Q: What chemical problem does this site on the cytochrome c domain-containing protein from Vibrionales pose?

A: Its helices and loops mix oily side chains with polar and charged ones. A binder has to cover the former while replacing any hydrogen bonds to water that it takes from the latter.

Q: Here is the target: MNFTAVLYSLALTSTLAHAGGDPQLGQLKAPSCVFCHGQNGIADNPAYPHLQGQNEQYLYQAMKAYQDGQRIGPMAQMMRDQLRQLNDEDLRDVAAFFATQE

And here is the starting minibinder, 94 residues long: MSVKEKIREALEEMLKQAKSGEKVPSSTGEVEGASVEDTYNSMKEAEKGLKENGYLPSSFSANFISMRPKEDENNVIYKLEISAKKVSKEELKQ

Folding the sequences together gives this model.
């Protein structure tokens, strides 16, 4: 295998594995999120934050903070329960979905 | 069967339990296929039905379990978990 073939393999895997999530997959993973945050990330209840168009990396890090228990309180418990079964790829996909909503 | 019909069936089961005197009606199961819109609307409908019968959801979610990507499918399998508790008329005024 020459260096050229290795470069193509690395580029293909990089495009699938880089930091951004897939917003189409995130849409499929978001139904329980939208009950509180709205179909496009605009919440009807003022107690819940809007997610529409926020920075994708921020949304991802916020969800990780809930999963890791870095946020406390009753609202944090609710978010942690909703995120309990999502893996890291799922969080990146959901973050991408809401970040790209208009 | 759509996720909309699955959630509606779960609500009907819980309301039947409530009418027979169950204080914490519940329904669990797996649902195939969901659009974000259908799941949202169906969960809001179920919440409304429970409130109209004096119950607030104590656990109310449709959580992703697995994805089945196919060319003709854009749906996933969700674990549906719904339970509710009876509330007083005073609590319902909130």
């Amino acid at each position: 295998m020459n260096f050229t073939a290795v470069l193509y393999s690395l580029a293909l895997t990089s495009t699938l594995a880089h930091a951004g999530g897939d917003p189409q997959l995130g849409q499929l993973k978001a139904p329980s999120c939208v009950f509180c945050h709205g179909q496009n990330g605009i919440a009807d209840n003022p107690a819940y934050p809007h997610l529409q168009g926020q920075n994708e990396q921020y949304l991802y890090q916020a969800m990780k903070a809930y999963q890791d228990g870095q946020r406390i309180g009753p609202m944090a418990q609710m978010m942690r329960d909703q995120l309990r079964q999502l893996n890291d790829e799922d969080l990146r996909d959901v973050a991408a979905f809401f970040a790209t909503q208009e | 069967m759509s996720v909309k019909e699955k959630i509606r069936e779960a609500l009907e089961e819980m309301l039947k339990q409530a009418k027979s005197g169950e204080k914490v009606p519940s329904s669990t199961g797996e649902v195939e296929g969901a659009s974000v819109e259908d799941t949202y609307n169906s969960m809001k409908e179920a919440e409304k039905g429970l409130k109209e019968n004096g119950y607030l959801p104590s656990s109310f979610s449709a959580n992703f379990i697995s994805m089945r990507p196919k060319e003709d499918e854009n749906n996933v399998i969700y674990k549906l978990e719904i339970s509710a508790k009876k509330v007083s008329k005073e609590e319902l005024k909130q």

How are its variants judged?

A: Each is compared with the template, meaning the best design so far. None has been made or tested, so structures and binding effects alike are predictions.

Q: Does N to W at position 75, in a binder loop, undermine the template's binding?

A: No, it is predicted to keep pace. Neither the start nor this variant has a reliable placement on the target, so no contacts can be assigned to the small amide or the large ring. N75 stays.

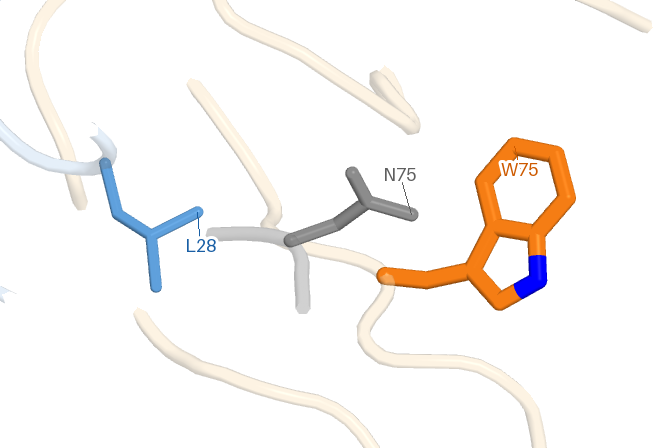
N to W at position 75 near target L28, with the old side chain gray, the new one orange and target residues blue. The close-ups each come from a single predicted structure, whose polar contacts are dashed; the discussion ignores those that don't recur across predictions.

Q: How would binding shift with V to W at position 76, next along that loop?

A: It would probably not shift. The binder's position remains uncertain with either residue, and the extra nonpolar surface brings no evident benefit. V76 stays.

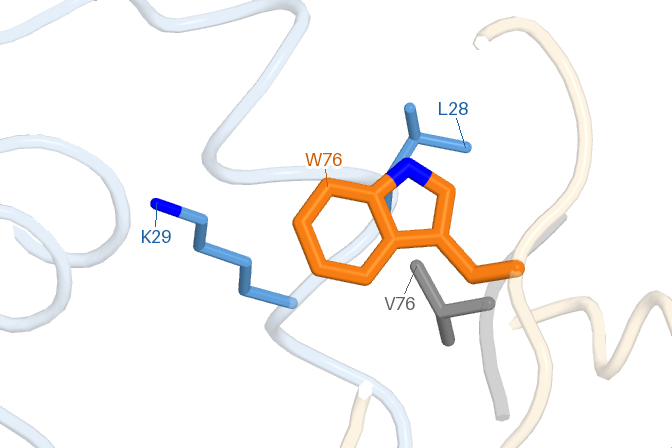
V to W at position 76, with target L28 and K29.

Q: How do you rate F to L at position 60, in the binder's second strand?

A: Harmful, most likely. Leucine keeps the oily character but gives up the flat aromatic ring. That shape may matter, though neither complex is modelled securely enough to show how.

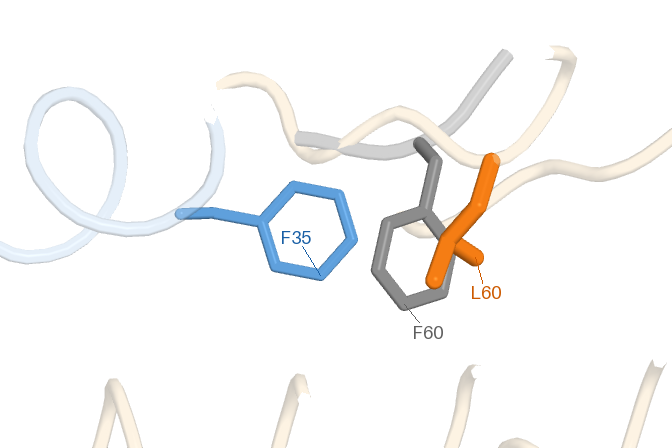
F to L at position 60 near target F35, with the old binder laid onto the new pose.

Q: Does A to K at position 62, on the same strand, reduce the binder's hold?

A: Yes, the predicted hold is reduced. A methyl group becomes a long, charged chain that may be hard to accommodate, but there are no dependable contacts to confirm this.

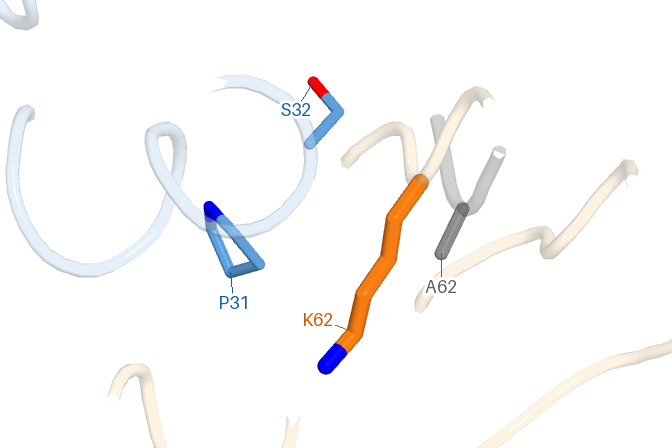
A to K at position 62, with target P31 and S32.

Q: Which way does Y to W at position 40, in the binder's second helix, move affinity?

A: Downward; affinity likely drops. Tryptophan is bulkier and lacks tyrosine's hydroxyl. With the binding geometry unresolved before and after, neither difference can be singled out.

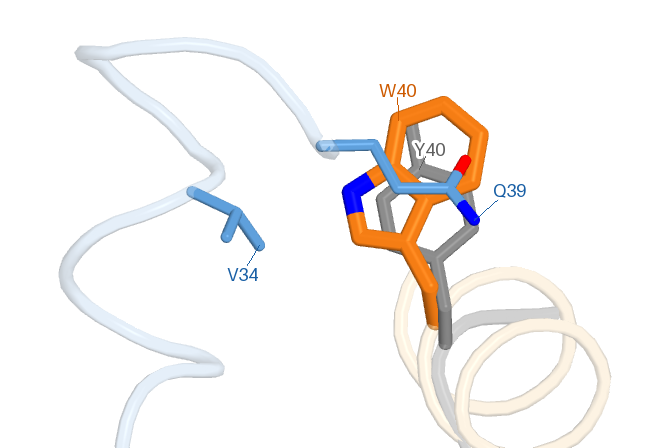
Y to W at position 40 near target V34 and Q39, with the old binder superimposed on the new pose.

Q: Would V to Y at position 76 leave the binder binding any differently from the template?

A: Yes, more weakly, by prediction. Size alone seems a poor explanation, since the larger tryptophan is tolerated at this loop position. The placement is too uncertain for contacts to explain the difference.

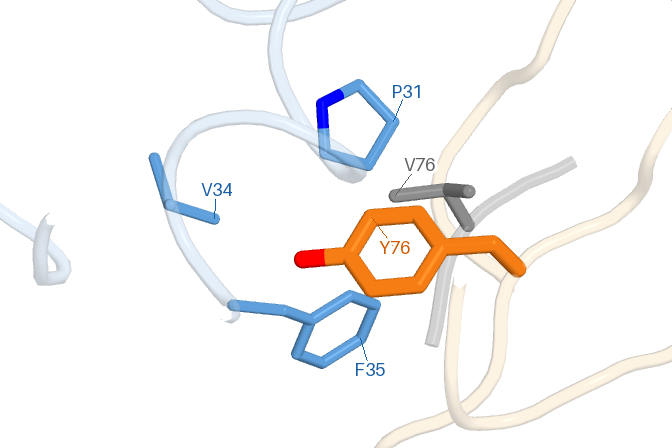
V to Y at position 76 with target P31, V34 and F35, the old binder overlaid on the new pose.

Q: Does M to I at position 43, in the second helix, undermine the template?

A: Yes, it is expected to weaken binding. Isoleucine branches close to the backbone and is less adaptable than methionine, which might spoil the fit, although neither design settles clearly on the target. The start remains the template.

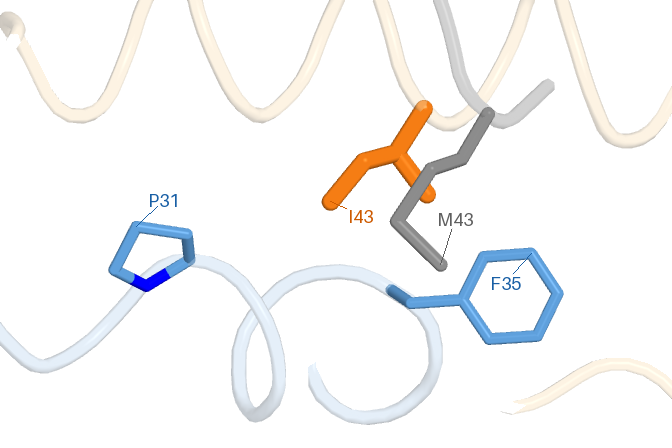
M to I at position 43, with target P31 and F35.

Q: How would binding shift if the second strand took on S to Y at position 61?

A: It would probably strengthen, and this variant becomes the template. With S61 the binder has no reliable placement; now Y61 rests against target Q82 and R84 and hydrogen-bonds to R84. Tyrosine plausibly suits these long polar side chains by offering a ring to lie against as well as a hydroxyl.

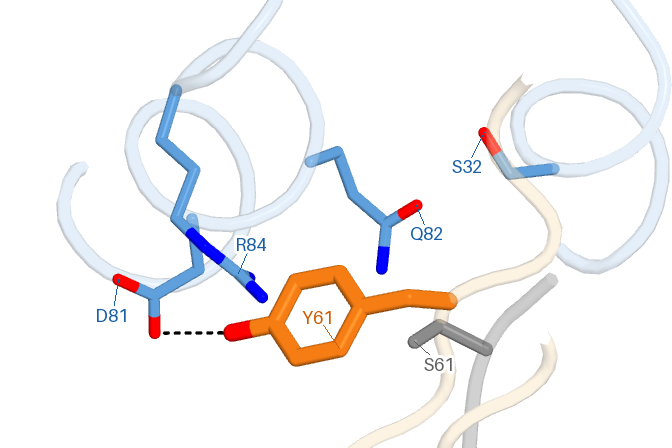
S to Y at position 61, with target S32, D81, Q82 and R84.

Q: How do you rate E to R at position 81, in the binder's third strand?

A: Most likely harmful. In the template, binder E81 forms a salt bridge with target R84. Reversing the charge presumably turns attraction into repulsion, and the variant loses its defined position on the target.

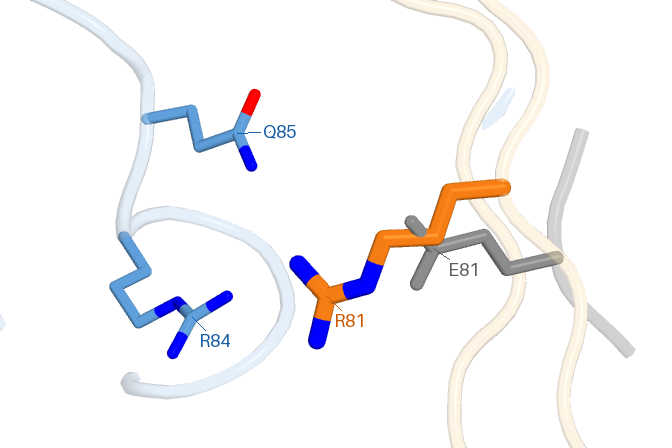
E to R at position 81, with target R84 and Q85.

Q: Does A to Y at position 62 loosen the binder's hold?

A: Yes, the modelled hold is looser. Binder A62 makes a backbone-to-backbone hydrogen bond with target S32, whereas with Y62 the arrangement becomes uncertain. Backbones must approach closely to pair, so limited room could explain the results for both tyrosine and lysine.

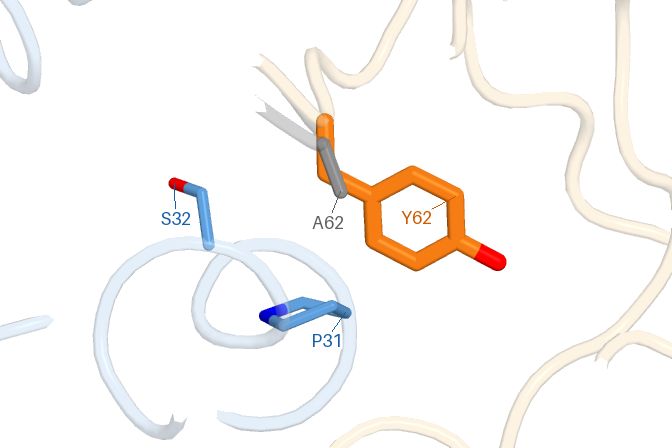
A to Y at position 62, with target P31 and S32.

Q: In which direction does P to I at position 57, in the second strand, shift affinity?

A: Upward; predicted affinity rises greatly, and the template now carries I57 along with Y61. P57 has no consistent target contact, while I57 presses against target F35, an oily side chain meeting an aromatic ring. Replacing proline also restores a backbone NH, which may help the strand.

Elsewhere, binder A34 gains contact with target P31, binder V36 with target F97, and binder T39 with target V34. The salt bridge from binder E81 to target R84 disappears, so the benefit may reflect a broader reseating onto nonpolar surface.

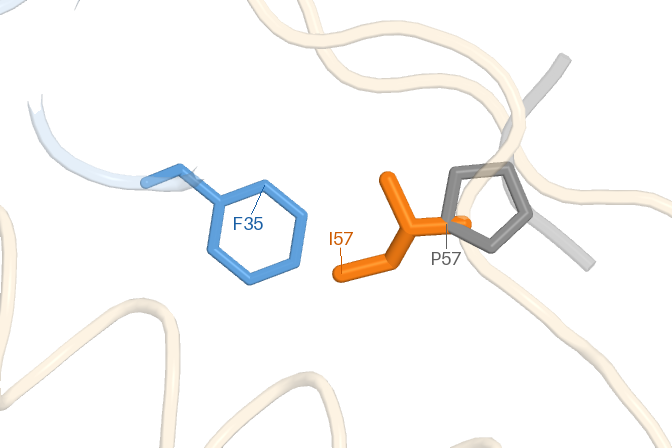
P to I at position 57, with target F35.

Q: Would E to M at position 47, in the second helix, make the binder bind any differently?

A: Yes, far more weakly in the prediction. Both side chains lie against target F35. Binder K44 loses its contact with that ring, while binder V36 gains one with target Q27. Glutamate may help position K44, a helical turn away, through charge attraction, but the contacts do not fully explain so large a drop.

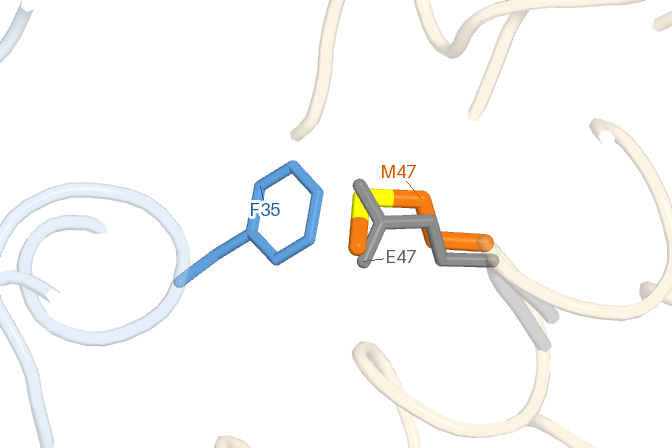
E to M at position 47, with target F35.

Q: Does Y to Q at position 78, in the third strand, undermine what the template does well?

A: Yes, it severely undermines predicted binding. Y78 hydrogen-bonds to the backbone of target L28 and leans on target P31. Q78 only grazes them, and binder A34 also loses contact with P31. Glutamine can form hydrogen bonds, but apparently lacks the reach and broad face needed here.

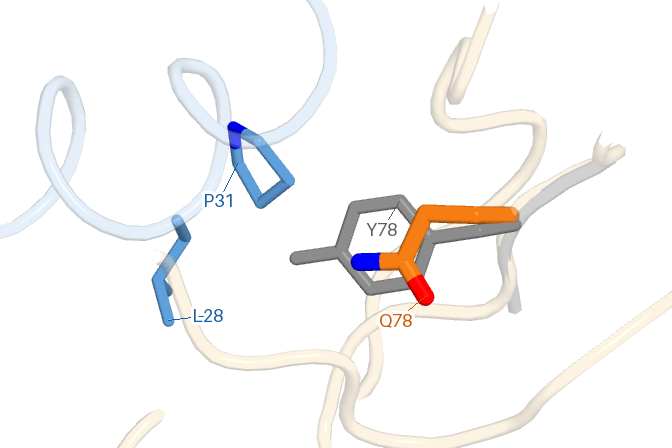
Y to Q at position 78, with target L28 and P31.

Q: How would binding respond to M to E at position 43?

A: It would probably weaken a great deal. E43 still meets target F35, as M43 does, but binder K44 and E47 both lose touch with the ring. Burying a carboxylate is costly and may displace this part of the helix. Taken with the isoleucine variant, this suggests a need for a chain that is both flexible and nonpolar.

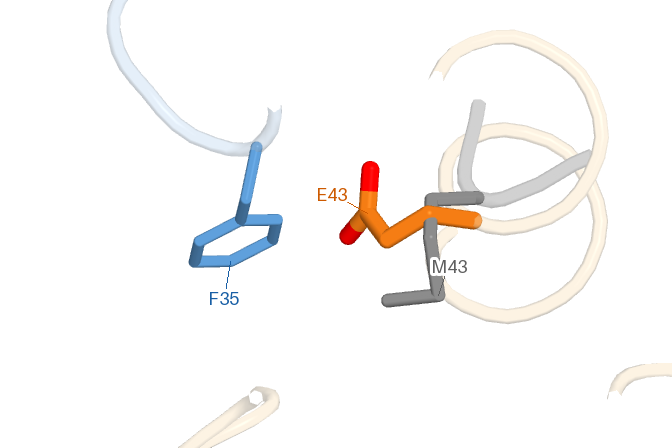
M to E at position 43, with target F35.

Q: How does F to I at position 60 rate as a swap?

A: Very harmful, most likely. I60 keeps the contact with target F35 and the backbone hydrogen bond to target Q82, but its neighbours change partners. Binder Y61 leaves Q82 for target R84 and Q85, hydrogen-bonding to the latter. Binder A62 comes off target P31, and binder N63 loses its hydrogen bond to target S32. The branched side chain seems to seat the strand differently.

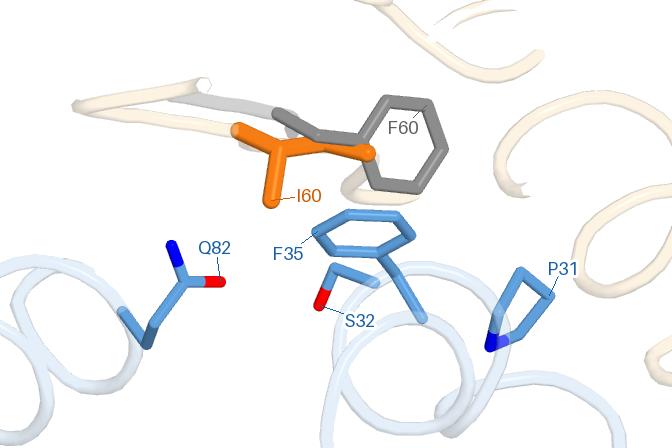
F to I at position 60, with target P31, S32, F35 and Q82.

Q: Does E to L at position 47 reduce how well the binder holds on?

A: Yes, the computed hold is greatly reduced. E47 sits against target F35, while the L47 variant has no trustworthy placement. As with methionine, an oilier residue does poorly despite the nearby ring, suggesting that glutamate's charged end matters.

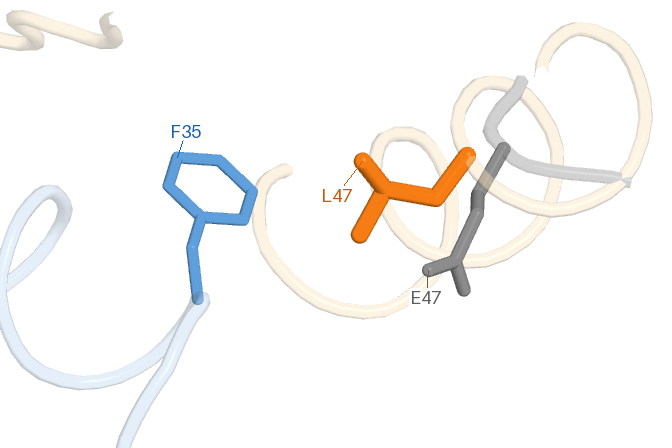
E to L at position 47, with target F35.

Q: Which way does affinity go with F to N at position 60?

A: Downward; it likely drops steeply. The backbone hydrogen bond to target Q82 survives, but the small polar side chain no longer contacts target F35. Binder A62 again loses target P31, and binder N63 its hydrogen bond to target S32.

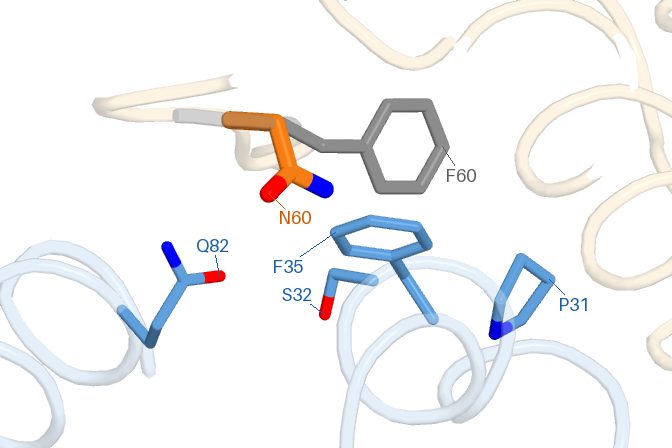
F to N at position 60, with target P31, S32, F35 and Q82.

Q: Would F to A at position 60 leave binding any different from the template's?

A: Yes, it is predicted to be weaker, though by less than with isoleucine or asparagine. A60 loses target F35 and keeps the backbone bond to target Q82, while binder A62 gains a backbone-to-backbone hydrogen bond with target S32. Alanine may sacrifice the ring without unsettling the neighbouring contacts. F60 stays.

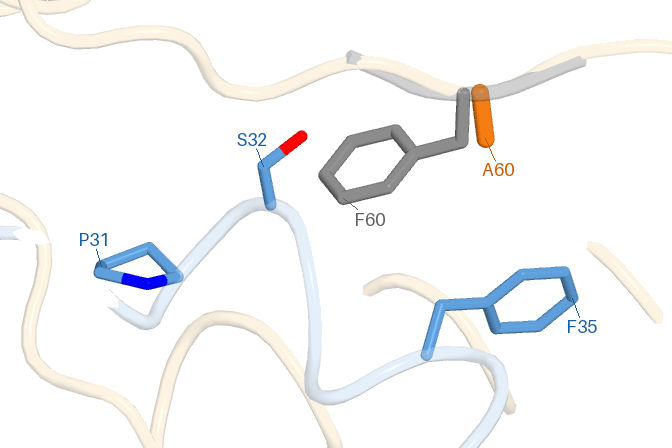
F to A at position 60, with target P31, S32 and F35.

Q: Which design ranks highest overall?

A: The one combining S to Y at position 61 with P to I at position 57. It is predicted to bind far better than the start, with a confidently modelled interface.

Its sequence is: MSVKEKIREALEEMLKQAKSGEKVPSSTGEVEGASVEDTYNSMKEAEKGLKENGYLISSFYANFISMRPKEDENNVIYKLEISAKKVSKEELKQ

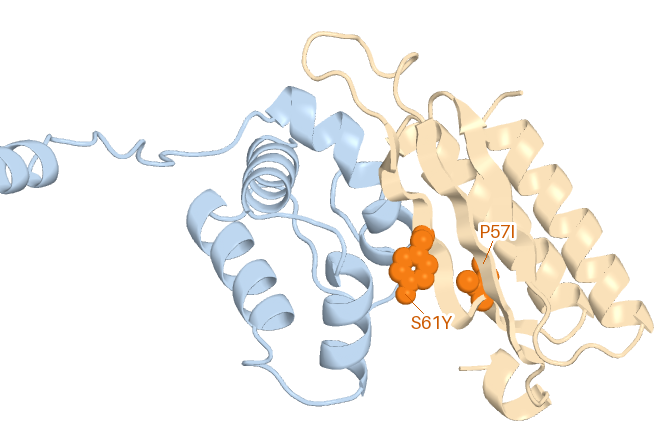
The whole final complex, with the target pale blue, the binder pale orange and side chains that differ from the start as orange spheres.

Q: What does this target want from a binder?

A: The predictions favor surrounding target F35 with a nonpolar I57, an aromatic F60, a flexible M43 and the charged pair K44 and E47, with K44 also forming a salt bridge to target D44. They favor tyrosine at binder position 61, against target Q82, and at 78, where it spans target L28 and P31. A small residue at 62 appears to let the strand approach target S32.

Binder Y40, preferred over tryptophan, covers target V34 and hydrogen-bonds to target D44. Binder V36 and F64 add modelled packing against target F97 and L86 respectively, though no variant probes them.

The predictions argue against bulk at 62, losing the ring at 60 or 78, branching or negative charge at 43, and oily replacements at 47. They favor nonpolar surface where its shape fits and the surrounding polar contacts stay in place.